# Designing a nanobody against a peptidase S26 domain protein

The target is a peptidase S26 domain-containing protein from Alphaproteobacteria, possibly represented here by a single domain. The binding site lies mostly on strands and neighboring loops, with hydrophobic and aromatic side chains flanked by basic ones.

Target sequence: MAWKVFRISGSSMYPTVNDGDFILAKNYKTTPTQGSVAVIQHPSLGVLIKRITSTSKPQTFVTRGDNNISLDSSTVGLVSDKEIKYQAIWRLSPQGISKLQIC

Starting nanobody: QVQLVESGGGLVQAGGSLRLSCGASGTINEIVAMGWYRQASGKQRELVASILDEENTMYADSVKGRFTISRDNAKNTVYLQMNSLKPEDTAVYYCKAVDLIGDDLIQYWGQGTQVTVSS

Predicted structure:
Amino acid sequence: MAWKVFRISGSSMYPTVNDGDFILAKNYKTTPTQGSVAVIQHPSLGVLIKRITSTSKPQTFVTRGDNNISLDSSTVGLVSDKEIKYQAIWRLSPQGISKLQIC
Amino acid sequence: QVQLVESGGGLVQAGGSLRLSCGASGTINEIVAMGWYRQASGKQRELVASILDEENTMYADSVKGRFTISRDNAKNTVYLQMNSLKPEDTAVYYCKAVDLIGDDLIQYWGQGTQVTVSS
Repeated sequence: MAWKVFRISGSSMYPTVNDGDFILAKNYKTTPTQGSVAVIQHPSLGVLIKRITSTSKPQTFVTRGDNNISLDSSTVGLVSDKEIKYQAIWRLSPQGISKLQIC
Repeated sequence: QVQLVESGGGLVQAGGSLRLSCGASGTINEIVAMGWYRQASGKQRELVASILDEENTMYADSVKGRFTISRDNAKNTVYLQMNSLKPEDTAVYYCKAVDLIGDDLIQYWGQGTQVTVSS
């Protein structure tokens, strides 16, 4: 699987990642992982970086930011595993390299 | 194993310029990022600049507009053009490379090159 680079814009994932950080991401092996940080290709909003949470409905996820000052899933709505493209795995920041935690 | 060799440091008067180079060699798989950090005496090491590619660069606020990072992927070499140097830029400058091996990122550091900016 090829790794993809994404530049972080905005504050929805603060403090997990900051505006201007980079992430390295790759395709999920199978089903998107509960609590992982996902790269979402949204049909109207474009490329988003959000944490995902499973729902009772198969292959359907709620998105969230990692802080209480950001837009939440109500702004993006529910997403399916078809919009969830990559798992963000590595963060590159001024402090160095760190692996993103699954929460 | 990756070895990093810095060059281009030295003594320069304030307002002057230096160009640092850092070449990576050894058992290289895929270097996804390279960069420069600096450590002034008695201080913690801090990011100066980092580059993944020409469109994906990161700079410390203190050097924006004065320093330019660039990369030659064919040579596995990173450069730092340092213009309008100030005495505050005096530090040991360390090259960093990030190699992707399988699914793991491995960080490598150079031994450092001294930059001294006289007033």

Residues are numbered sequentially along each chain, not by an antibody scheme. All structures and binding changes here are computed predictions, not observations.

At the start, the binder's CDR2 loop covers target Val5, Arg7, Phe22 and Leu92, and reaches Ser93 and Pro94. Its CDR3 loop meets target Trp3, Leu24, Lys26, Trp90 and Ile97. Each trial alters the parent sequence, meaning the best design up to that point, and is compared with it.

## N29S + D104E

How does predicted affinity change with N29S + D104E?

It rises, and this variant becomes the parent sequence. In the binder's CDR3, Asp104 only grazes target Trp90, whereas Glu104, one methylene longer, forms a salt bridge with target Lys99. Position 29, in CDR1, has no stable target contact as Asn or Ser. The salt bridge is the likelier explanation, although the substitutions are not tested separately.

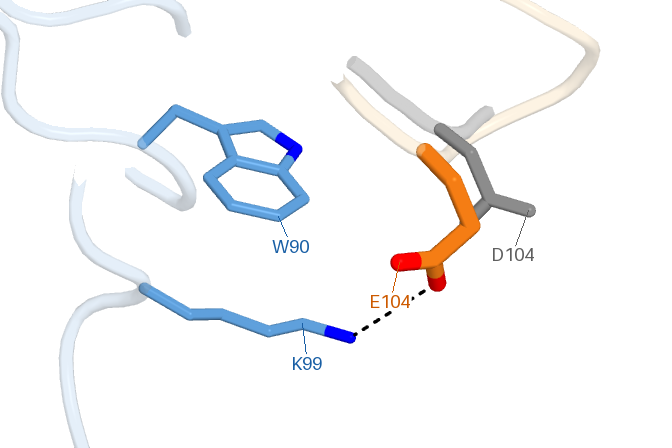
D104E beside target Trp90 and Lys99, with the old side chain in gray, the new one in orange and target residues in blue. Only one of the repeated predictions is pictured each time, with dashes for its possible hydrogen bonds; the discussion ignores those that don't recur across predictions.

## N56F + L100Q

What is the verdict on N56F + L100Q: tighter, looser or the same binding?

Much looser, by prediction, and no reliable binding pose emerges. In the parent sequence, Asn56 of CDR2 rests against target Phe22, and Leu100 of CDR3 against target Trp3. A phenyl ring may crowd the first spot, and a polar glutamine may cover the indole less well than leucine. Either could be responsible.

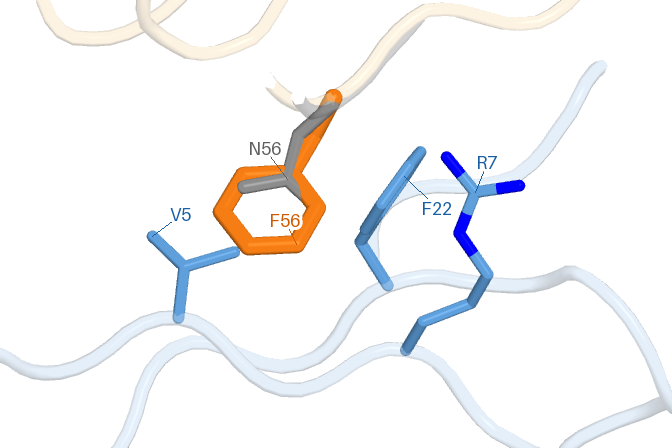
N56F overlaid on the parent pose, near target Val5, Arg7 and Phe22.

## L105M

Does the L105M variant gain or lose affinity for the target?

It is predicted to lose affinity. Leu105 of CDR3 nestles among target Leu24, Trp90 and Ile97, and methionine keeps only the last two. Binder Asp103 also loses its Trp3 contact and its backbone hydrogen bond to Trp90, while framework Tyr37 loses a hydrogen bond to the backbone of target Pro94. The unbranched chain apparently fills this hydrophobic patch less well.

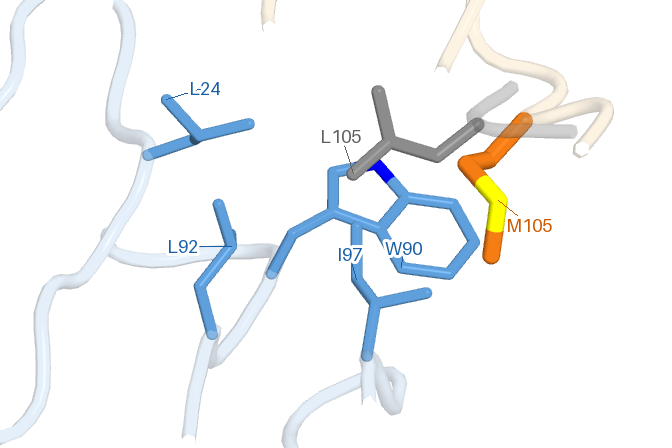
L105M among target Leu24, Trp90, Leu92 and Ile97.

## V32I + N56H

In which direction does V32I + N56H shift affinity?

Downward; affinity likely drops. Position 32 of CDR1 only brushes target Leu24, as either Val or Ile. Binder His56 keeps the Phe22 contact of Asn56 and adds target Val5, but neighboring Thr57 loses its backbone hydrogen bond to target Arg7. The larger ring may nudge CDR2 out of place, though an effect of Ile32 cannot be excluded.

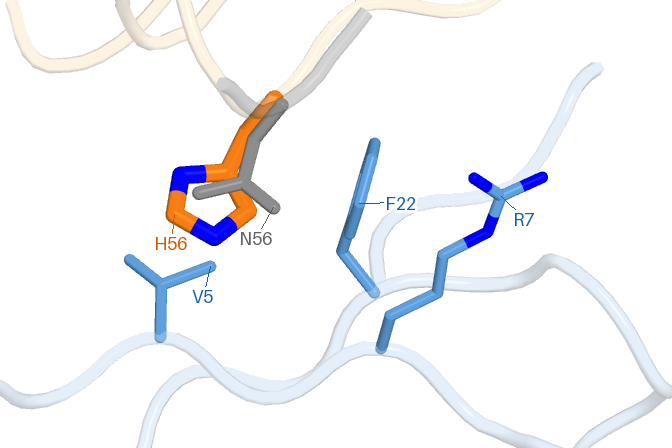
N56H beside target Val5, Arg7 and Phe22.

## N56L + L105N

Does N56L + L105N enhance binding to the target?

No, it sharply reduces predicted binding, leaving no dependable pose. Leucine replaces the binder's Asn56 next to target Phe22, while asparagine puts a polar amide where Leu105 meets target Leu24, Trp90 and Ile97. Burying an amide in such nonpolar surroundings is plausibly costly, but the pair does not show how much each substitution matters.

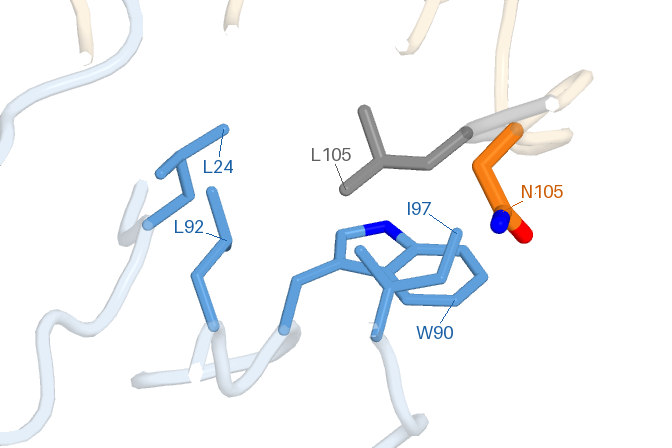
L105N overlaid on the parent pose, among target Leu24, Trp90, Leu92 and Ile97.

## A33M + E104D

What happens to predicted affinity with A33M + E104D?

It falls. In CDR1, Met33 lies against target Leu92, which Ala33 hardly reaches. In CDR3, returning to Asp104 trades the salt bridge with target Lys99 for a glancing touch on Trp90. This fits the idea that glutamate's reach matters, but leaves open whether Met33 helps or hurts.

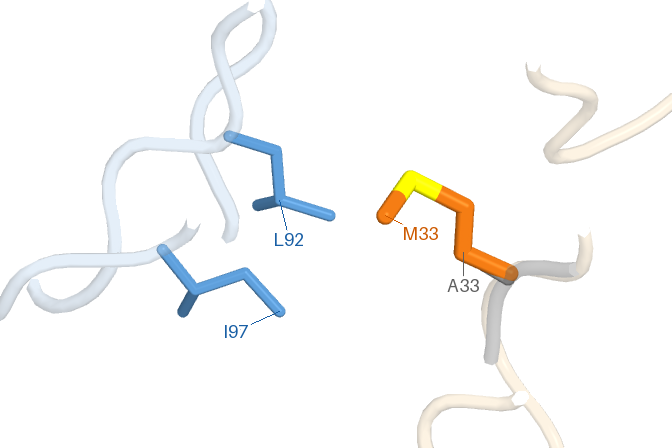
A33M near target Leu92 and Ile97.

## L52I

Is binding tighter, looser or the same with L52I?

The prediction is looser. Isoleucine at this CDR2 position touches the same target residues as leucine: Val5, Phe22 and Leu92. The only contact lost is elsewhere, between binder Asp103 and target Trp3. Branching closer to the backbone may subtly alter the fit, but the local contacts do not explain the decline.

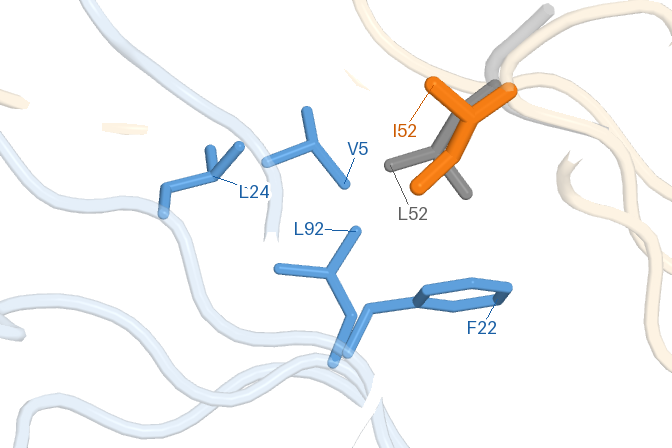
L52I beside target Val5, Phe22, Leu24 and Leu92.

## A33E

Is affinity gained or lost with A33E?

It is gained, according to the model, and Glu33 joins the parent sequence. Where the binder's Ala33 scarcely meets target Leu92, glutamate packs against it, and binder Tyr37 gains a packing contact with target Pro94. No salt bridge appears, so the benefit may come from the side chain's methylenes filling space. Met33 reaches Leu92 too, but its pairing with E104D prevents a direct comparison.

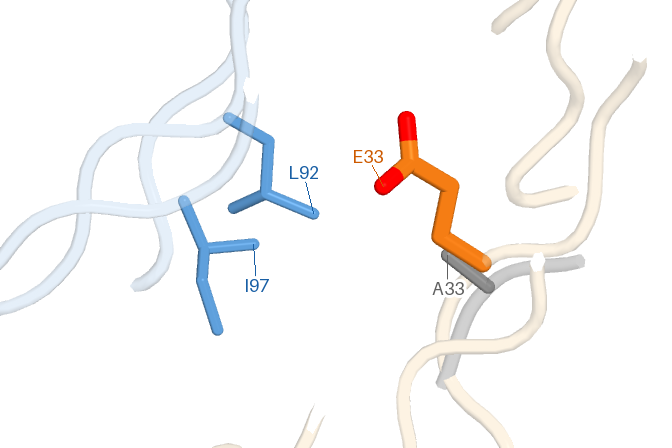
A33E near target Leu92 and Ile97.

## G102R + E104R

Which way does G102R + E104R move affinity?

Downward; a steep drop is predicted, with no convincing pose. In the parent CDR3, Gly102 lightly touches target Trp3 and Glu104 pairs with target Lys99. The arginines remove that pairing and bring positive charge toward a lysine-bearing surface. Repulsion is a reasonable inference, although losing glycine's flexibility could also disturb the loop.

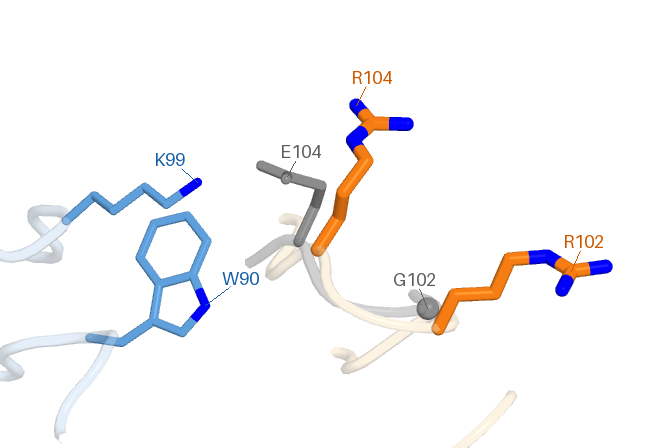
G102R + E104R, shown with target Trp90 and Lys99.

## L105G

Does the L105G variant bind the target more strongly?

No, predicted binding is far weaker. Without a side chain, binder position 105 gives up target Leu24 and Ile97 and only skims Trp90. Binder Asp103 loses its Trp3 contact, its salt bridge with Lys26 and its backbone hydrogen bond to Trp90. Binder Val32, Leu52 and Leu100 pick up contacts with target Leu24, Leu92 and Trp90, respectively, without making up the loss. Leu105 seems both to fill the patch and to hold its loop in position.

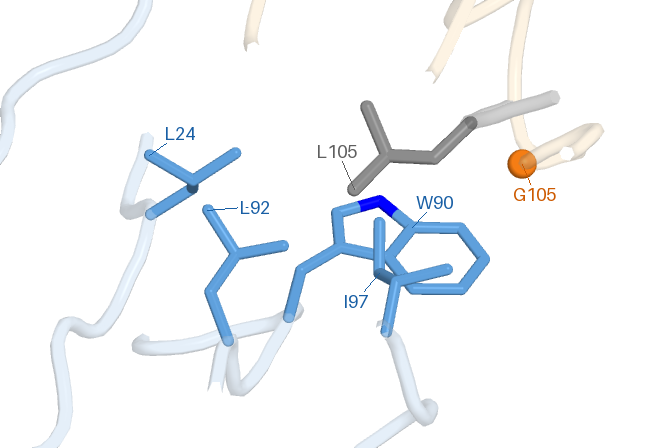
L105G among target Leu24, Trp90, Leu92 and Ile97.

## L52T + L105H

How does predicted affinity respond to L52T + L105H?

It falls steeply, and the model cannot place the binder with confidence. Two binder leucines give way to more polar residues: Leu52, which now lies on target Val5 and Phe22, and Leu105, on target Leu24, Trp90 and Ile97. Both hydrophobic patches probably suffer, though their shares cannot be separated.

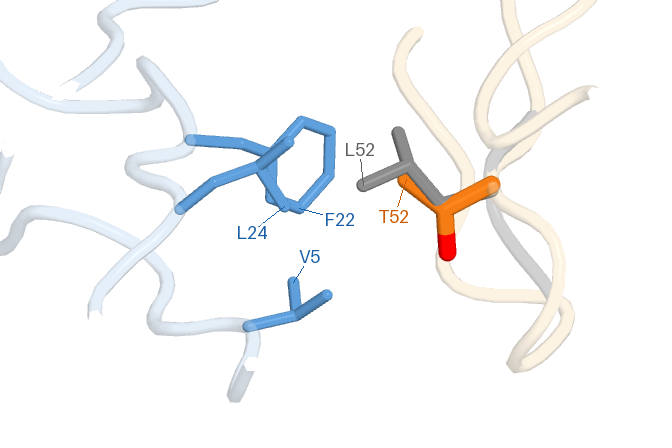
L52T overlaid on the parent pose, near target Val5, Phe22 and Leu24.

## L105V

What is the verdict on L105V: tighter, looser or unchanged?

Much looser, in the prediction. The shorter valine retains target Trp90 and Ile97 but misses Leu24, which binder Val32 contacts instead. Binder Asp103 again loses its Trp3 contact and its backbone hydrogen bond to Trp90, and binder Tyr37 no longer packs against target Pro94. As with methionine, hydrophobicity alone appears insufficient without leucine's shape.

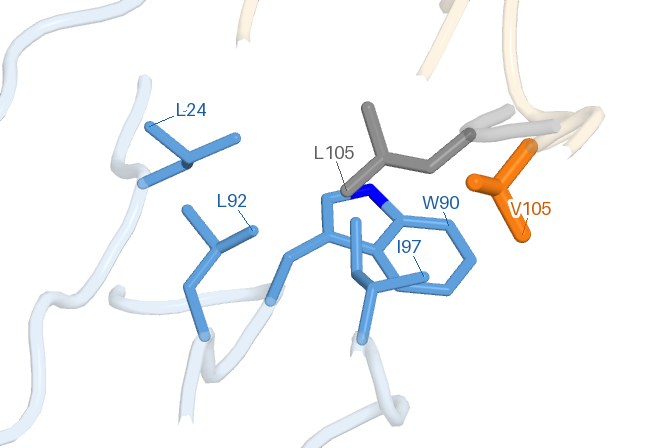
L105V among target Leu24, Trp90, Leu92 and Ile97.

## D103I + E104Y

Does the D103I + E104Y variant gain or lose affinity?

It loses a great deal of predicted affinity and has no trustworthy pose. In the parent CDR3, Asp103 and Glu104 form salt bridges with target Lys26 and Lys99, respectively. Isoleucine and tyrosine can make neither, and any packing they might offer the nearby target tryptophans apparently fails to compensate.

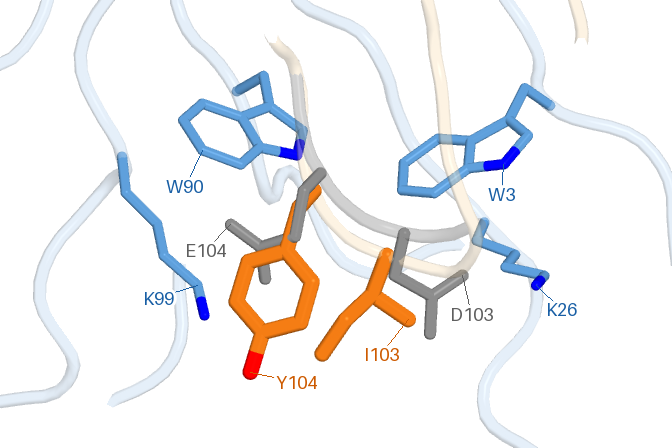
D103I + E104Y beside target Trp3, Lys26, Trp90 and Lys99.

## D103Y

In which direction does D103Y shift affinity?

Downward; affinity likely drops sharply, and no pose is well supported. The binder's Asp103 does three jobs, lying against target Trp3, pairing with Lys26 and making a backbone hydrogen bond to Trp90. Tyrosine removes the charge and adds bulk, either of which could upset this arrangement. Since Glu104 remains, changing position 103 is enough to cause a large predicted loss.

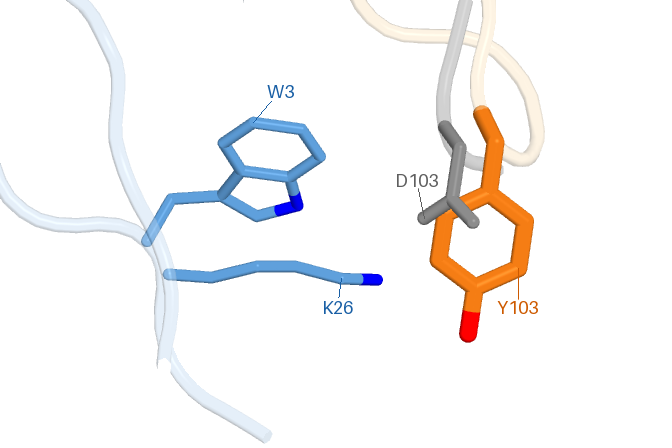
D103Y overlaid on the parent pose, near target Trp3 and Lys26.

## L105F

Does L105F enhance binding to the target?

No, it greatly reduces predicted binding, and the binder's placement becomes uncertain. Phenylalanine is hydrophobic, but its rigid ring may not fit the space that Leu105 occupies among target Leu24, Trp90 and Ile97. With smaller, unbranched and larger replacements all faring worse, this patch appears to select for shape.

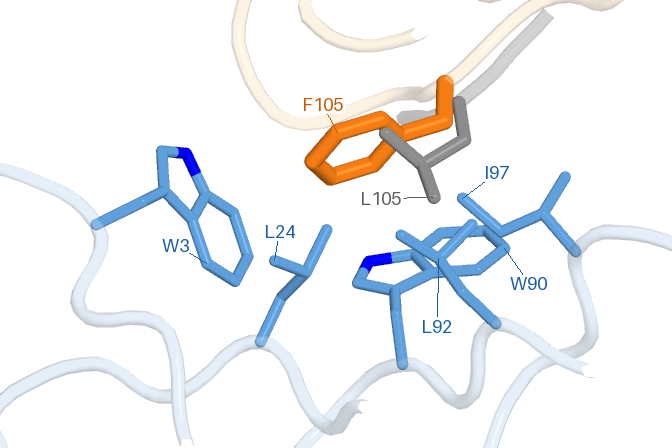
L105F with target Trp3, Leu24, Trp90, Leu92 and Ile97.

## D103Q

What change in predicted affinity follows from D103Q?

It falls markedly, with no credible pose. Glutamine is polar, but it is longer than the binder's Asp103 and lacks the charge to form a salt bridge with target Lys26. Together with the tyrosine result, this suggests that the spot beside target Trp3 needs a short, negatively charged side chain.

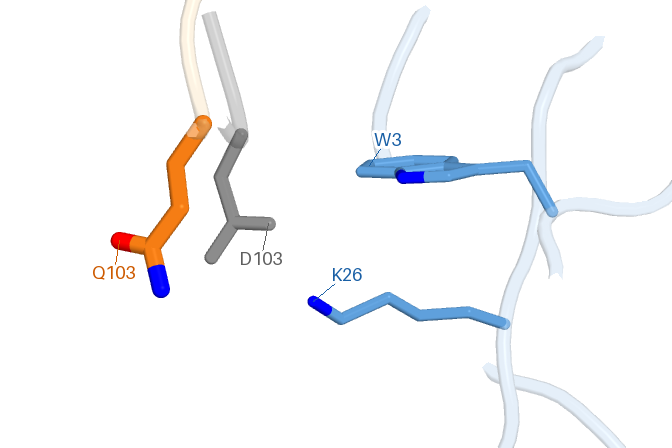
D103Q overlaid on the parent pose, near target Trp3 and Lys26.

## Q107E

Is binding tighter, looser or the same with Q107E?

Tighter, by prediction, and the substitution is kept. In the parent CDR3, Gln107 makes only faint contact with target Gly96 and Ile97. Glu107 packs against Ile97 and hydrogen-bonds to its backbone, plausibly because a carboxylate is a strong acceptor for a backbone NH. This appears to outweigh the loss of packing between binder Tyr37 and target Pro94.

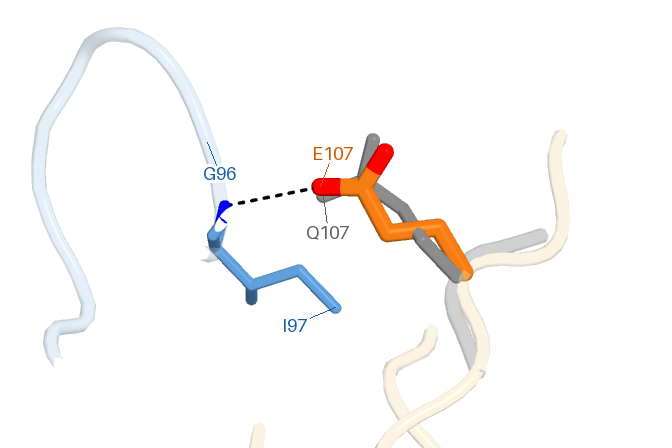
Q107E beside target Gly96 and Ile97.

## What this target wants from a binder

The best design carries N29S + A33E + D104E + Q107E. It is predicted to bind far better than the starting nanobody, and its modelled interface is moderately confident.

Final sequence: QVQLVESGGGLVQAGGSLRLSCGASGTISEIVEMGWYRQASGKQRELVASILDEENTMYADSVKGRFTISRDNAKNTVYLQMNSLKPEDTAVYYCKAVDLIGDELIEYWGQGTQVTVSS

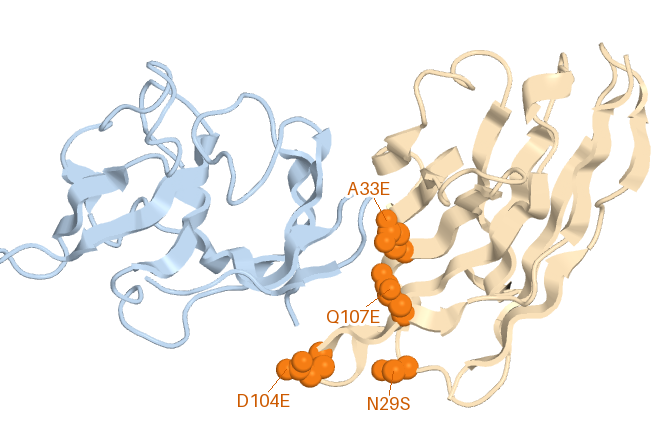
The final complex, with the target in pale blue, the binder in pale orange and the side chains that differ from the start as orange spheres.

The predictions favor a closely fitted hydrophobic center bordered by acidic side chains. In the binder's CDR3, leucine is preferred at 105, against target Leu24, Trp90 and Ile97, and aspartate at 103, beside target Trp3 and Lys26. Glutamate at 107 engages the backbone of target Ile97. Glutamate at 104 reaches target Lys99, although its support comes only from paired substitutions.

In the other loops, the predictions favor glutamate over alanine at binder position 33, against target Leu92, and leucine over isoleucine at 52, against target Val5 and Phe22. Binder Asn56 and Leu100 are reasonable to keep, but neither is changed alone. The design also retains Thr57's backbone hydrogen bond to target Arg7, and contacts from binder Tyr37, Leu47 and Met58 to target Pro94.

The predictions argue against reshaping Leu105, removing the charge at 103 or placing arginines in CDR3 near the target's lysines. They also warn against counting on a new contact when the same variant gives up an existing hydrogen bond or salt bridge.